Researcher: The target is a peptidyl-prolyl cis-trans isomerase. Let me lay out both sequences first.

Target sequence: MAPKNKGGDKKGKGNDGGDKGGKGLKPATSINVRHILCEKHSKKEEALEKLRNGSKFDDVAREFSEDKARQGGSLGWKVRGSLDGTFEKAAYELEPSTTANPKYVEVKTGFGYHIIMVEGRK

Starting binder sequence: QALARFSPAEYRRLLREAEEEGEGDDENLRRHRRKAMKMSPEEFYKNMRNASTGQRLYERLVRARARSGGAAAQ

Structure prediction before any mutation:
């Protein structure tokens, strides 16, 4: 049996995961963010394959990310408003997770394809 | 905090000057510069917030402009 859900959509208020996305999370003014940034779609797909195979998020970022690779993709603590657009929206809707068991989403920006996770909220 | 603003012509000039300087060996900075050449200044300001190397490129443009502004203050 193969689960086929369209998880990762940002419109999910009241869809399947009704309490994801903002409503089930404590309010936050800062998040601790990691990302994997790849200019090419194929490179991002390779990074996703590693994540699906159980590689840790920071290890995949060290190998694949074109931003902050040596820090495992860490952007550190970012106050609300300091990121932008779909990236910030998606990041604030993520439940916190660990690099060993990451919850992540994908967005595209003018610099390429991002895979984003959040390690903390405050 | 105070985000420096560039006119579109100044933005493209500073980006070209940054490439001509041959700054370092940072491949990701060069990658972001090429992308930025295809953006408007407004688009760049939004996108550079979401990547550390984008912010580094912005800081370089601010420094280059400040050197020009320092000369004008003479």
């Amino acid at each position: 049996m193969a689960p086929k859900n369209k998880g990762g959509d940002k419109k999910g208020k009241g869809n399947d995961g009704g309490d994801k996305g903002g409503k089930g999370l404590k309010p936050a003014t800062s998040i601790n963010v990691r990302h994997i940034l790849c200019e090419k779609h194929s490179k991002k797909e390779e990074a996703l394959e590693k994540l699906r195979n159980g590689s840790k998020f920071d290890d995949v970022a060290r190998e694949f990310s074109e931003d902050k690779a040596r820090q495992g993709g860490s952007l550190g603590w970012k106050v609300r408003g300091s990121l932008d657009g779909t990236f910030e929206k998606a990041a604030y809707e993520l439940e916190p997770s660990t690099t060993a068991n990451p919850k992540y989403v994908e967005v595209k920006t003018g610099f390429g394809y991002h895979i984003i996770m959040v390690e903390g909220r405050k | 905090q105070a985000l420096a603003r560039f006119s579109p012509a100044e933005y493209r000039r500073l980006l070209r000057e940054a490439e001509e300087e041959g700054e370092g060996d940072d491949e990701n900075l060069r990658r972001h510069r090429r992308k930025a050449m295809k953006m408007s200044p407004e688009e760049f300001y939004k996108n550079m917030r979401n990547a550390s190397t984008g912010q580094r490129l912005y800081e370089r443009l601010v420094r280059a402009r400040a050197r020009s502004g320092g000369a004008a203050a003479q």

Modeller: None of the binders discussed here has been made or tested; their structures and their binding effects are computed predictions.

Researcher: Step 1 edits K35→A and K46→Q in the starting binder. What happens?

Modeller: The pair is predicted to bind far better, so both edits enter the reference. K35, on the binder's second helix, lies against the target's E39 and F111 and forms a salt bridge with E39. A35 keeps only the contact with F111. On the third helix, residue 46 grazes the target's D84 before and after. Losing a salt bridge would not normally look like a gain; perhaps a small, apolar side chain simply suits the aromatic F111 better. The step cannot say how much each edit contributes.

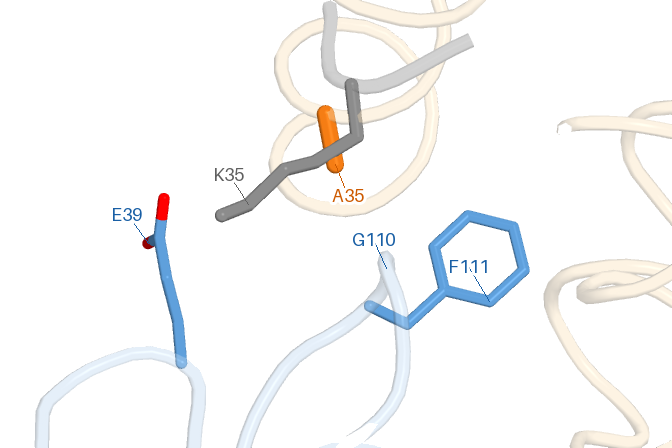
Binder edit K35→A near target residues E39, G110 and F111, with the old side chain gray, the new one orange and the target blue. Dashes in these pictures mark polar contacts in a single prediction; the text follows the consensus of the predictions, so the two can differ.

Researcher: Step 2 stays on that helix, with R34→E and A35→G. Does the reference change?

Modeller: No. Predicted binding is far weaker, and the reference stands. In it, R34 pairs with the target's E39 through a salt bridge, while A35 rests on F111. The variant has no reliable modelled pose, so its new contacts can't be read. A likely factor is charge: E34 would put a negative side chain where a positive one had faced an acidic residue. Glycine also removes the small apolar group at 35, and the two effects are not separated.

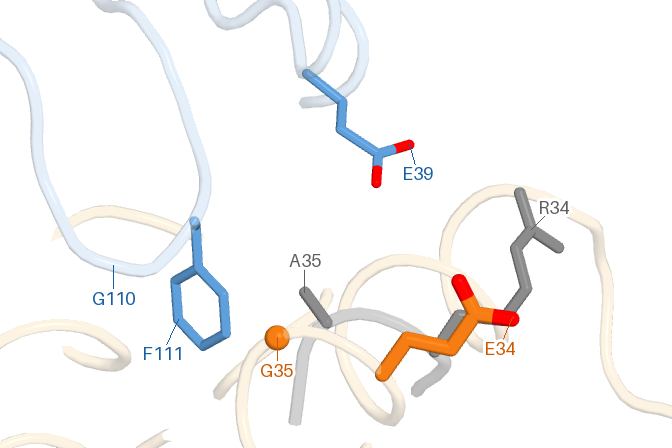
Binder edits A35→G and R34→E, with target residues E39, G110 and F111.

Researcher: Step 3 combines R31→Q with T53→V. One is on helix 2, the other on helix 4. How do they fare?

Modeller: Together they are expected to reduce affinity by a large margin, and neither is kept. R31 has a salt bridge with the target's E66, although the target's K43, also positive, is close by. Q31 replaces the salt bridge with hydrogen bonds to E39 and E66. At 53, the backbone hydrogen bond to the target's D67 survives, but valine loses the one made by threonine's side chain. H32 and S52 gain contacts elsewhere, while A35 loses F111 and N50 loses D84. My inference is that uncharged glutamine is a weaker partner than arginine for two acidic residues.

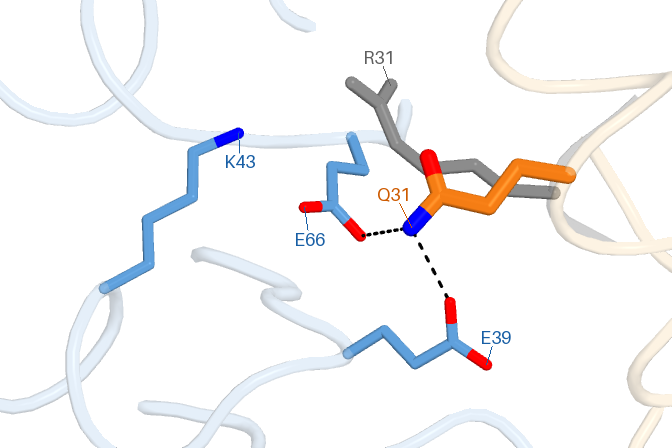
Binder edit R31→Q beside target residues E39, K43 and E66.

Researcher: Step 4 turns to helix 3, with N47→H and N50→Y. Are larger rings tolerated there?

Modeller: Not in this combination, which is predicted to be strongly deleterious. The reference keeps both asparagines. N47's side chain hydrogen-bonds to the backbone of the target's G110 and touches F111; N50's does the same with the backbone of D84, while touching D84 and F87. The variant's pose is too uncertain to show what replaces these contacts. Tyrosine is much bulkier than asparagine, so it may not fit at 50.

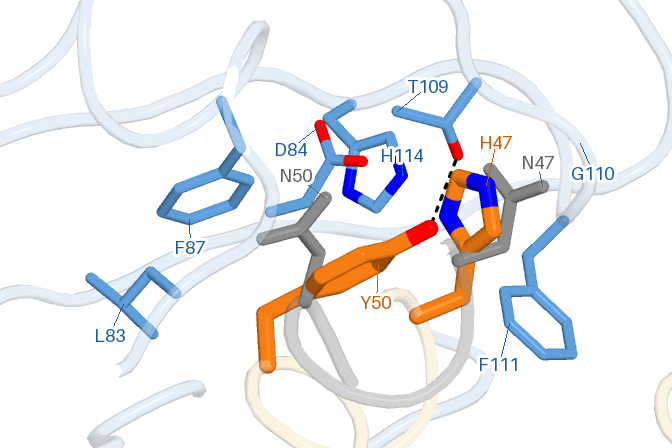
Binder edits N50→Y and N47→H, shown with target residues L83, D84, F87, T109, G110, F111 and H114.

Researcher: Step 5 pairs N28→F on helix 2 with M48→E on helix 3. What is the prediction?

Modeller: Far weaker binding, so the reference is unchanged. N28 lies against the target's E66 and hydrogen-bonds to its backbone through the side chain. M48 has only a slight contact with F111. Again the model offers no dependable pose for the variant. A large aromatic ring in place of a small polar group could be hard to accommodate at 28, though the charge introduced at 48 might matter too.

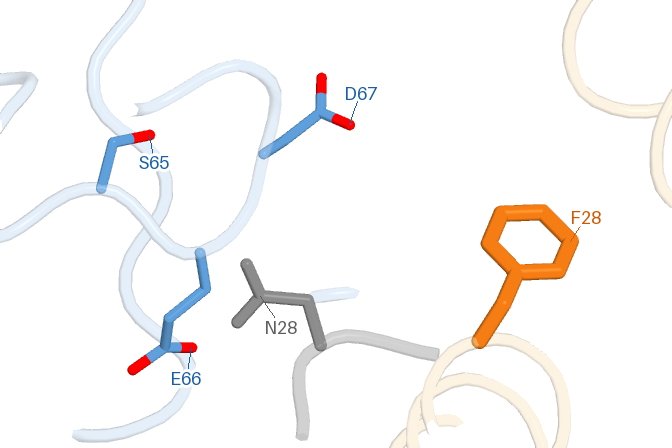
Binder edit N28→F laid onto the earlier design's pose, with target residues S65, E66 and D67.

Researcher: Step 6 tries Q46→F and A51→V, both adding apolar bulk. Does the extra surface help?

Modeller: No, the pair is predicted to bind worse, though the drop is not among the large ones. Neither edit is retained. F46 now makes proper contact with the target's D84, which Q46 only grazes. V51, in the loop before helix 4, touches L37, D67 and F111 more fully than alanine does. H32 also gains contact with E66, and S52 a hydrogen bond to D67. The contacts increase, so they don't explain the loss.

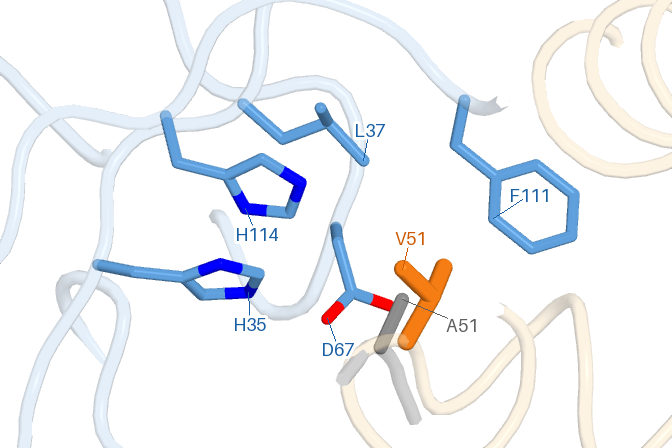
Binder edit A51→V among target residues H35, L37, D67, F111 and H114.

Researcher: Step 7 has R49→P on helix 3 and G54→A on helix 4. Can the interface absorb them?

Modeller: Predicted binding falls sharply, and the reference keeps R49 and G54. R49 lies against the target's L83 and D84, whereas G54 only just reaches F111. No trustworthy pose emerges for the variant. Proline tends to disrupt helices, which may be the main problem, but the alanine at 54 cannot be cleared by this step.

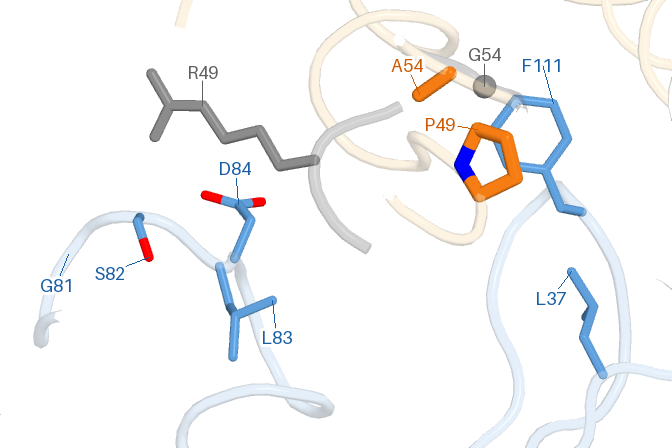
Binder edits R49→P and G54→A laid onto the earlier design's pose, near target residues L37, G81, S82, L83, D84 and F111.

Researcher: Step 8 returns to two asparagines, with N28→Y and N47→T. How does it compare?

Modeller: It is predicted to be very harmful, so both asparagines stay. N28 contacts the target's E66 and hydrogen-bonds to its backbone; N47 reaches the G110 backbone in the same way and touches F111. Where the new side chains settle is unclear. Tyrosine, like the phenylalanine tried earlier, is a bulky replacement at 28, which may be the difficulty. Threonine's share remains unknown.

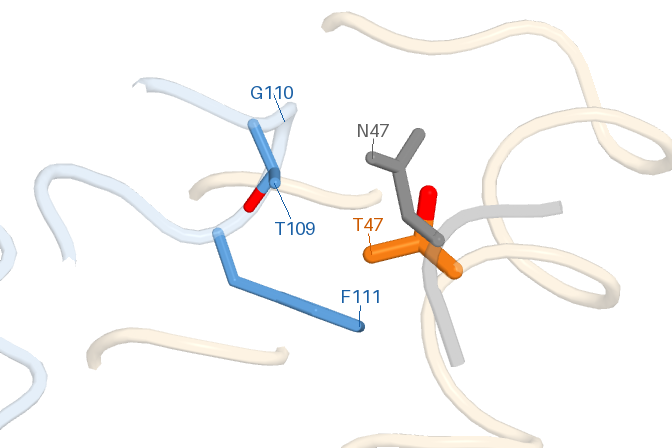
Binder edit N47→T laid onto the earlier design's pose, with target residues T109, G110 and F111.

Researcher: Step 9 makes a smaller change at the same helix 2 position, N28→D, along with R60→Q on helix 4. What does that do?

Modeller: This pair is expected to enhance affinity, and it joins the reference. D28 still touches the target's E66 but loses the hydrogen bond to its backbone. Residue 60 has no steady target contact in either version, and R49 gives up its contact with L83. An acidic side chain beside E66 would not obviously help, so the contacts leave the improvement unexplained.

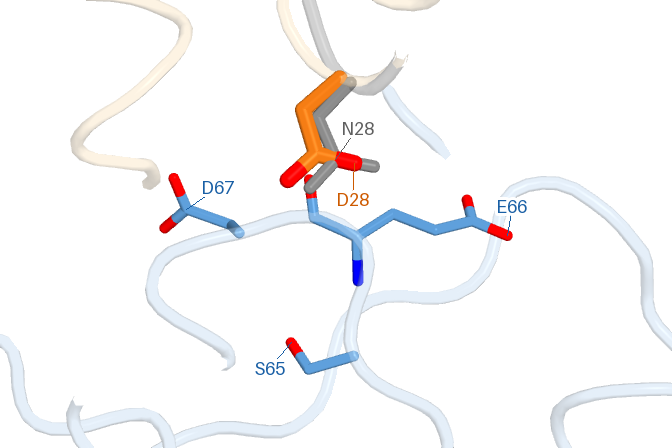
Binder edit N28→D near target residues S65, E66 and D67.

Researcher: Step 10 applies R31→F and N50→E to that updated reference. Is either side chain replaceable this way?

Modeller: As a pair, they are predicted to bind far worse, and the reference holds. R31 touches the target's E39 and E66 and has salt bridges with both. N50 hydrogen-bonds to the backbone of D84 and touches F87. The variant lacks a reliable pose. Phenylalanine cannot form salt bridges with E39 and E66, a plausible reason for the loss, but E50 may contribute as well.

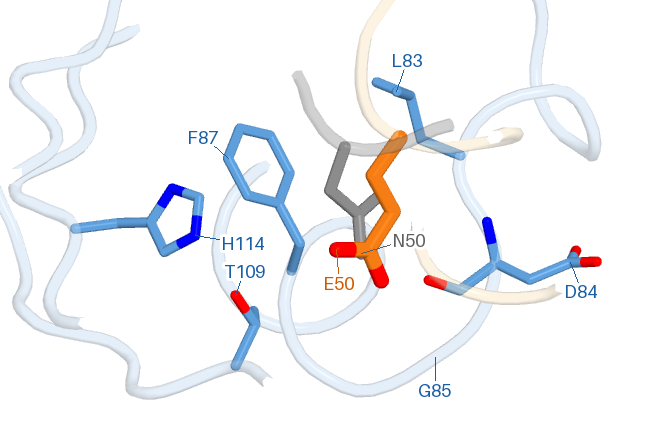
Binder edit N50→E, with target residues L83, D84, G85, F87, T109 and H114.

Researcher: Step 11 edits Q46→K and R49→N on helix 3. Does the shorter side chain at 49 suffice?

Modeller: It does not appear to: predicted binding is much weaker, and the edits are dropped. R49 hydrogen-bonds to the backbone of the target's G81, touches S82 and D84, and forms a salt bridge with D84. N49 only skims S82 and L83, while residue 46 still just grazes D84. D28 and H32 gain hydrogen bonds to target backbone, but R31 loses contact with E39. Asparagine is shorter and uncharged, so it probably cannot replace what arginine provides.

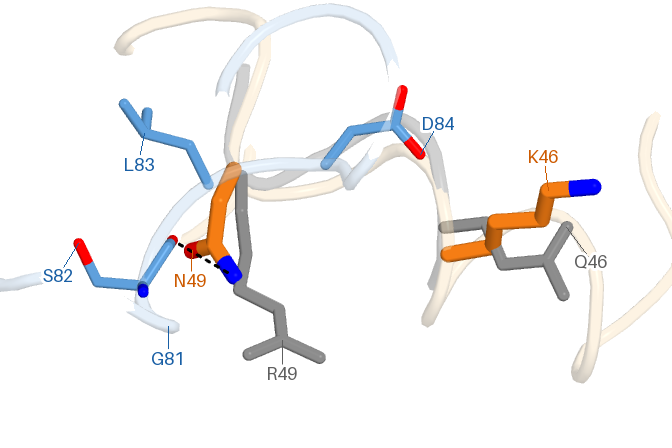
Binder edits R49→N and Q46→K around target residues G81, S82, L83 and D84.

Researcher: Step 12 brings N50→F and S52→R, either side of the loop between helices 3 and 4. What follows?

Modeller: A large predicted loss, leaving the reference as it was. N50 has its hydrogen bond to the D84 backbone and its contact with F87. S52 hydrogen-bonds to the target's D67 through its own backbone and touches K68. The new arrangement cannot be modelled with confidence. Arginine would bring a positive charge near the positively charged K68, one possible cause; F50 is another suspect.

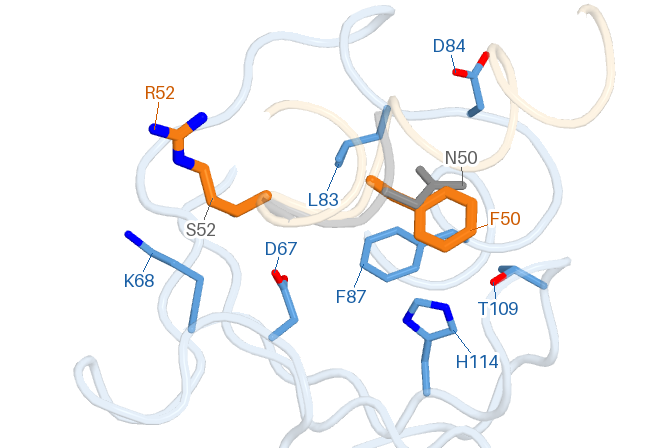
Binder edits N50→F and S52→R laid onto the earlier design's pose, with target residues D67, K68, L83, D84, F87, T109 and H114.

Researcher: Step 13 swaps in aliphatic side chains, M39→V and N50→L. Are they harmless?

Modeller: No, they are predicted to be highly deleterious together. The reference retains M39, a loop residue lying against the target's G110 and F111, and N50, which bonds to the D84 backbone. The variant's pose is again unreliable. Leucine's side chain cannot form N50's hydrogen bond, which may account for part of the loss, while valine's effect is not isolated.

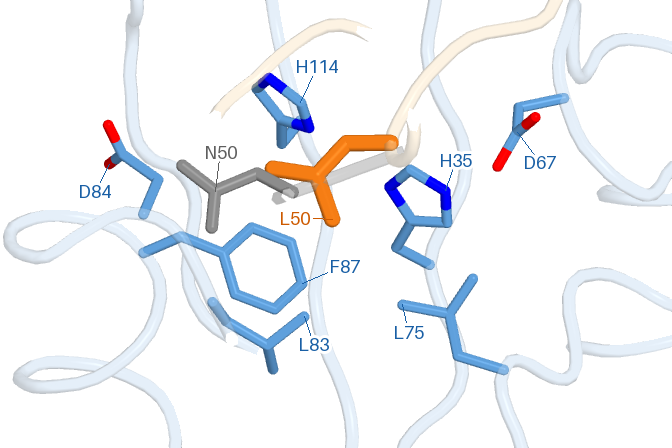
Binder edit N50→L near target residues H35, D67, L75, L83, D84, F87 and H114.

Researcher: Step 14 shrinks both helix 3 asparagines, with N47→A and N50→S. Does the reference change?

Modeller: Yes. The pair is predicted to be beneficial, and both edits are carried forward. A47 gives up the hydrogen bond to the G110 backbone but still touches the target's F111. S50 keeps its hydrogen bond to the D84 backbone and its contact with F87. Q46 gains a hydrogen bond to the backbone of G85, R49 exchanges its D84 salt bridge for contact with L83, and A51 now lies against F111. Small side chains may fit better here, though the pair doesn't show which edit matters more.

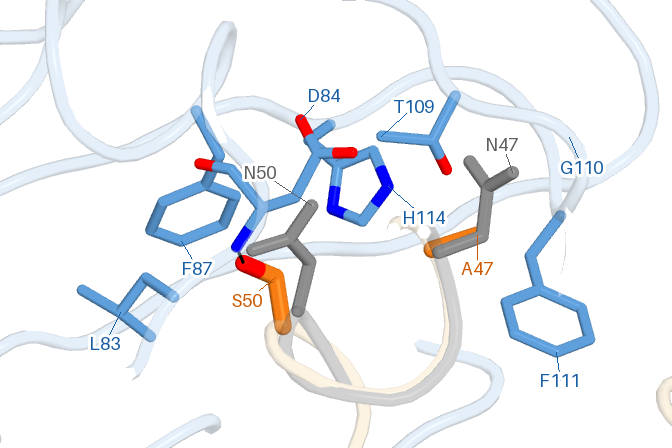
Binder edits N50→S and N47→A, with target residues L83, D84, F87, T109, G110, F111 and H114.

Researcher: Step 15 tests M48→P with G54→A. How does the new reference take it?

Modeller: Badly: predicted affinity drops by a large amount, and neither edit is kept. M48 only brushes the target's F111, and P48 only brushes L83. A54 gains contact with F111. Nearby, though, Q46 loses its G85 hydrogen bond, R49 its contact with L83, and S50 its hydrogen bond to D84. Proline's tendency to disrupt helices could explain these losses around it.

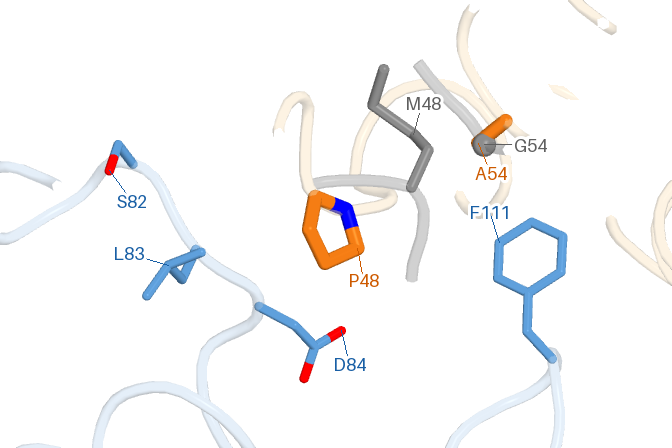
Binder edits M48→P and G54→A, with target residues S82, L83, D84 and F111.

Researcher: Step 16 goes back to R31, now as R31→H, with G54→L. Can histidine stand in?

Modeller: The prediction says no; the pair is far worse, and the reference stays put. R31 has salt bridges with the target's E39 and E66, whereas G54 barely meets F111. The model cannot place the variant confidently. Histidine is mostly uncharged near neutral pH, so it is probably a poorer match for two acidic residues. Leucine's bulk at 54 may also count.

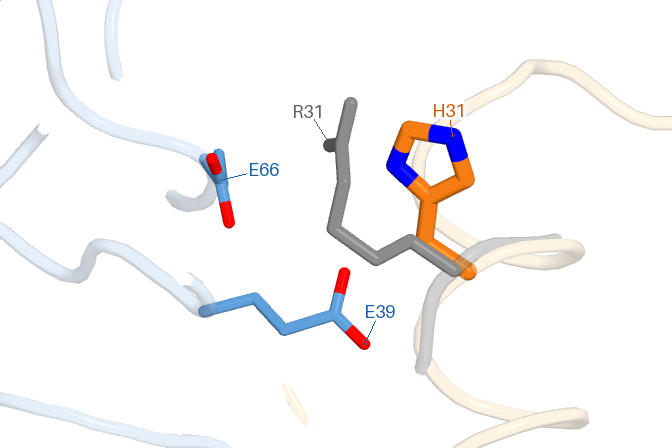
Binder edit R31→H laid onto the earlier design's pose, beside target residues E39 and E66.

Researcher: Which design is the overall best, then?

Modeller: The reference after step 14, predicted to bind far better than the start. It carries N28→D, K35→A, K46→Q, N47→A, N50→S and R60→Q.

Final binder sequence: QALARFSPAEYRRLLREAEEEGEGDDEDLRRHRRAAMKMSPEEFYQAMRSASTGQRLYEQLVRARARSGGAAAQ

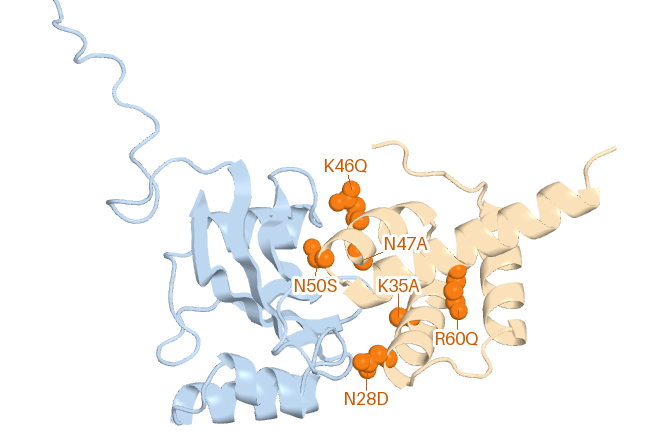
The whole final complex, with the target pale blue, the binder pale orange and the side chains that differ from the start as orange spheres.

Researcher: What does this target want from a binder?

Modeller: The predictions favor an arginine at 31, facing the target's acidic E39 and E66; glutamine, phenylalanine and histidine all appear in much weaker pairs. They also favor arginine at 49, reaching the G81 backbone, over proline or asparagine. Around F111, they favor alanine at 35 and 47, with M39 and F44 adding apolar contact, though F44 was never varied.

Position 50 wants a small polar side chain that can bond to the D84 backbone: asparagine works and serine appears in a better pair, while tyrosine, phenylalanine, leucine and glutamate all sit in losing ones. At 28, asparagine or aspartate is favored over large aromatics. S52 and T53 are worth keeping for their backbone hydrogen bonds to D67.

The things to avoid are proline within helix 3, lost positive charge opposite E39 and E66, and bulk at 28 or 50. Leaving G54 alone is also prudent, although its edits always came with another. Since every step changed two residues, these are leanings about positions, not proof about single edits. More contact is no guarantee either, as step 6 shows.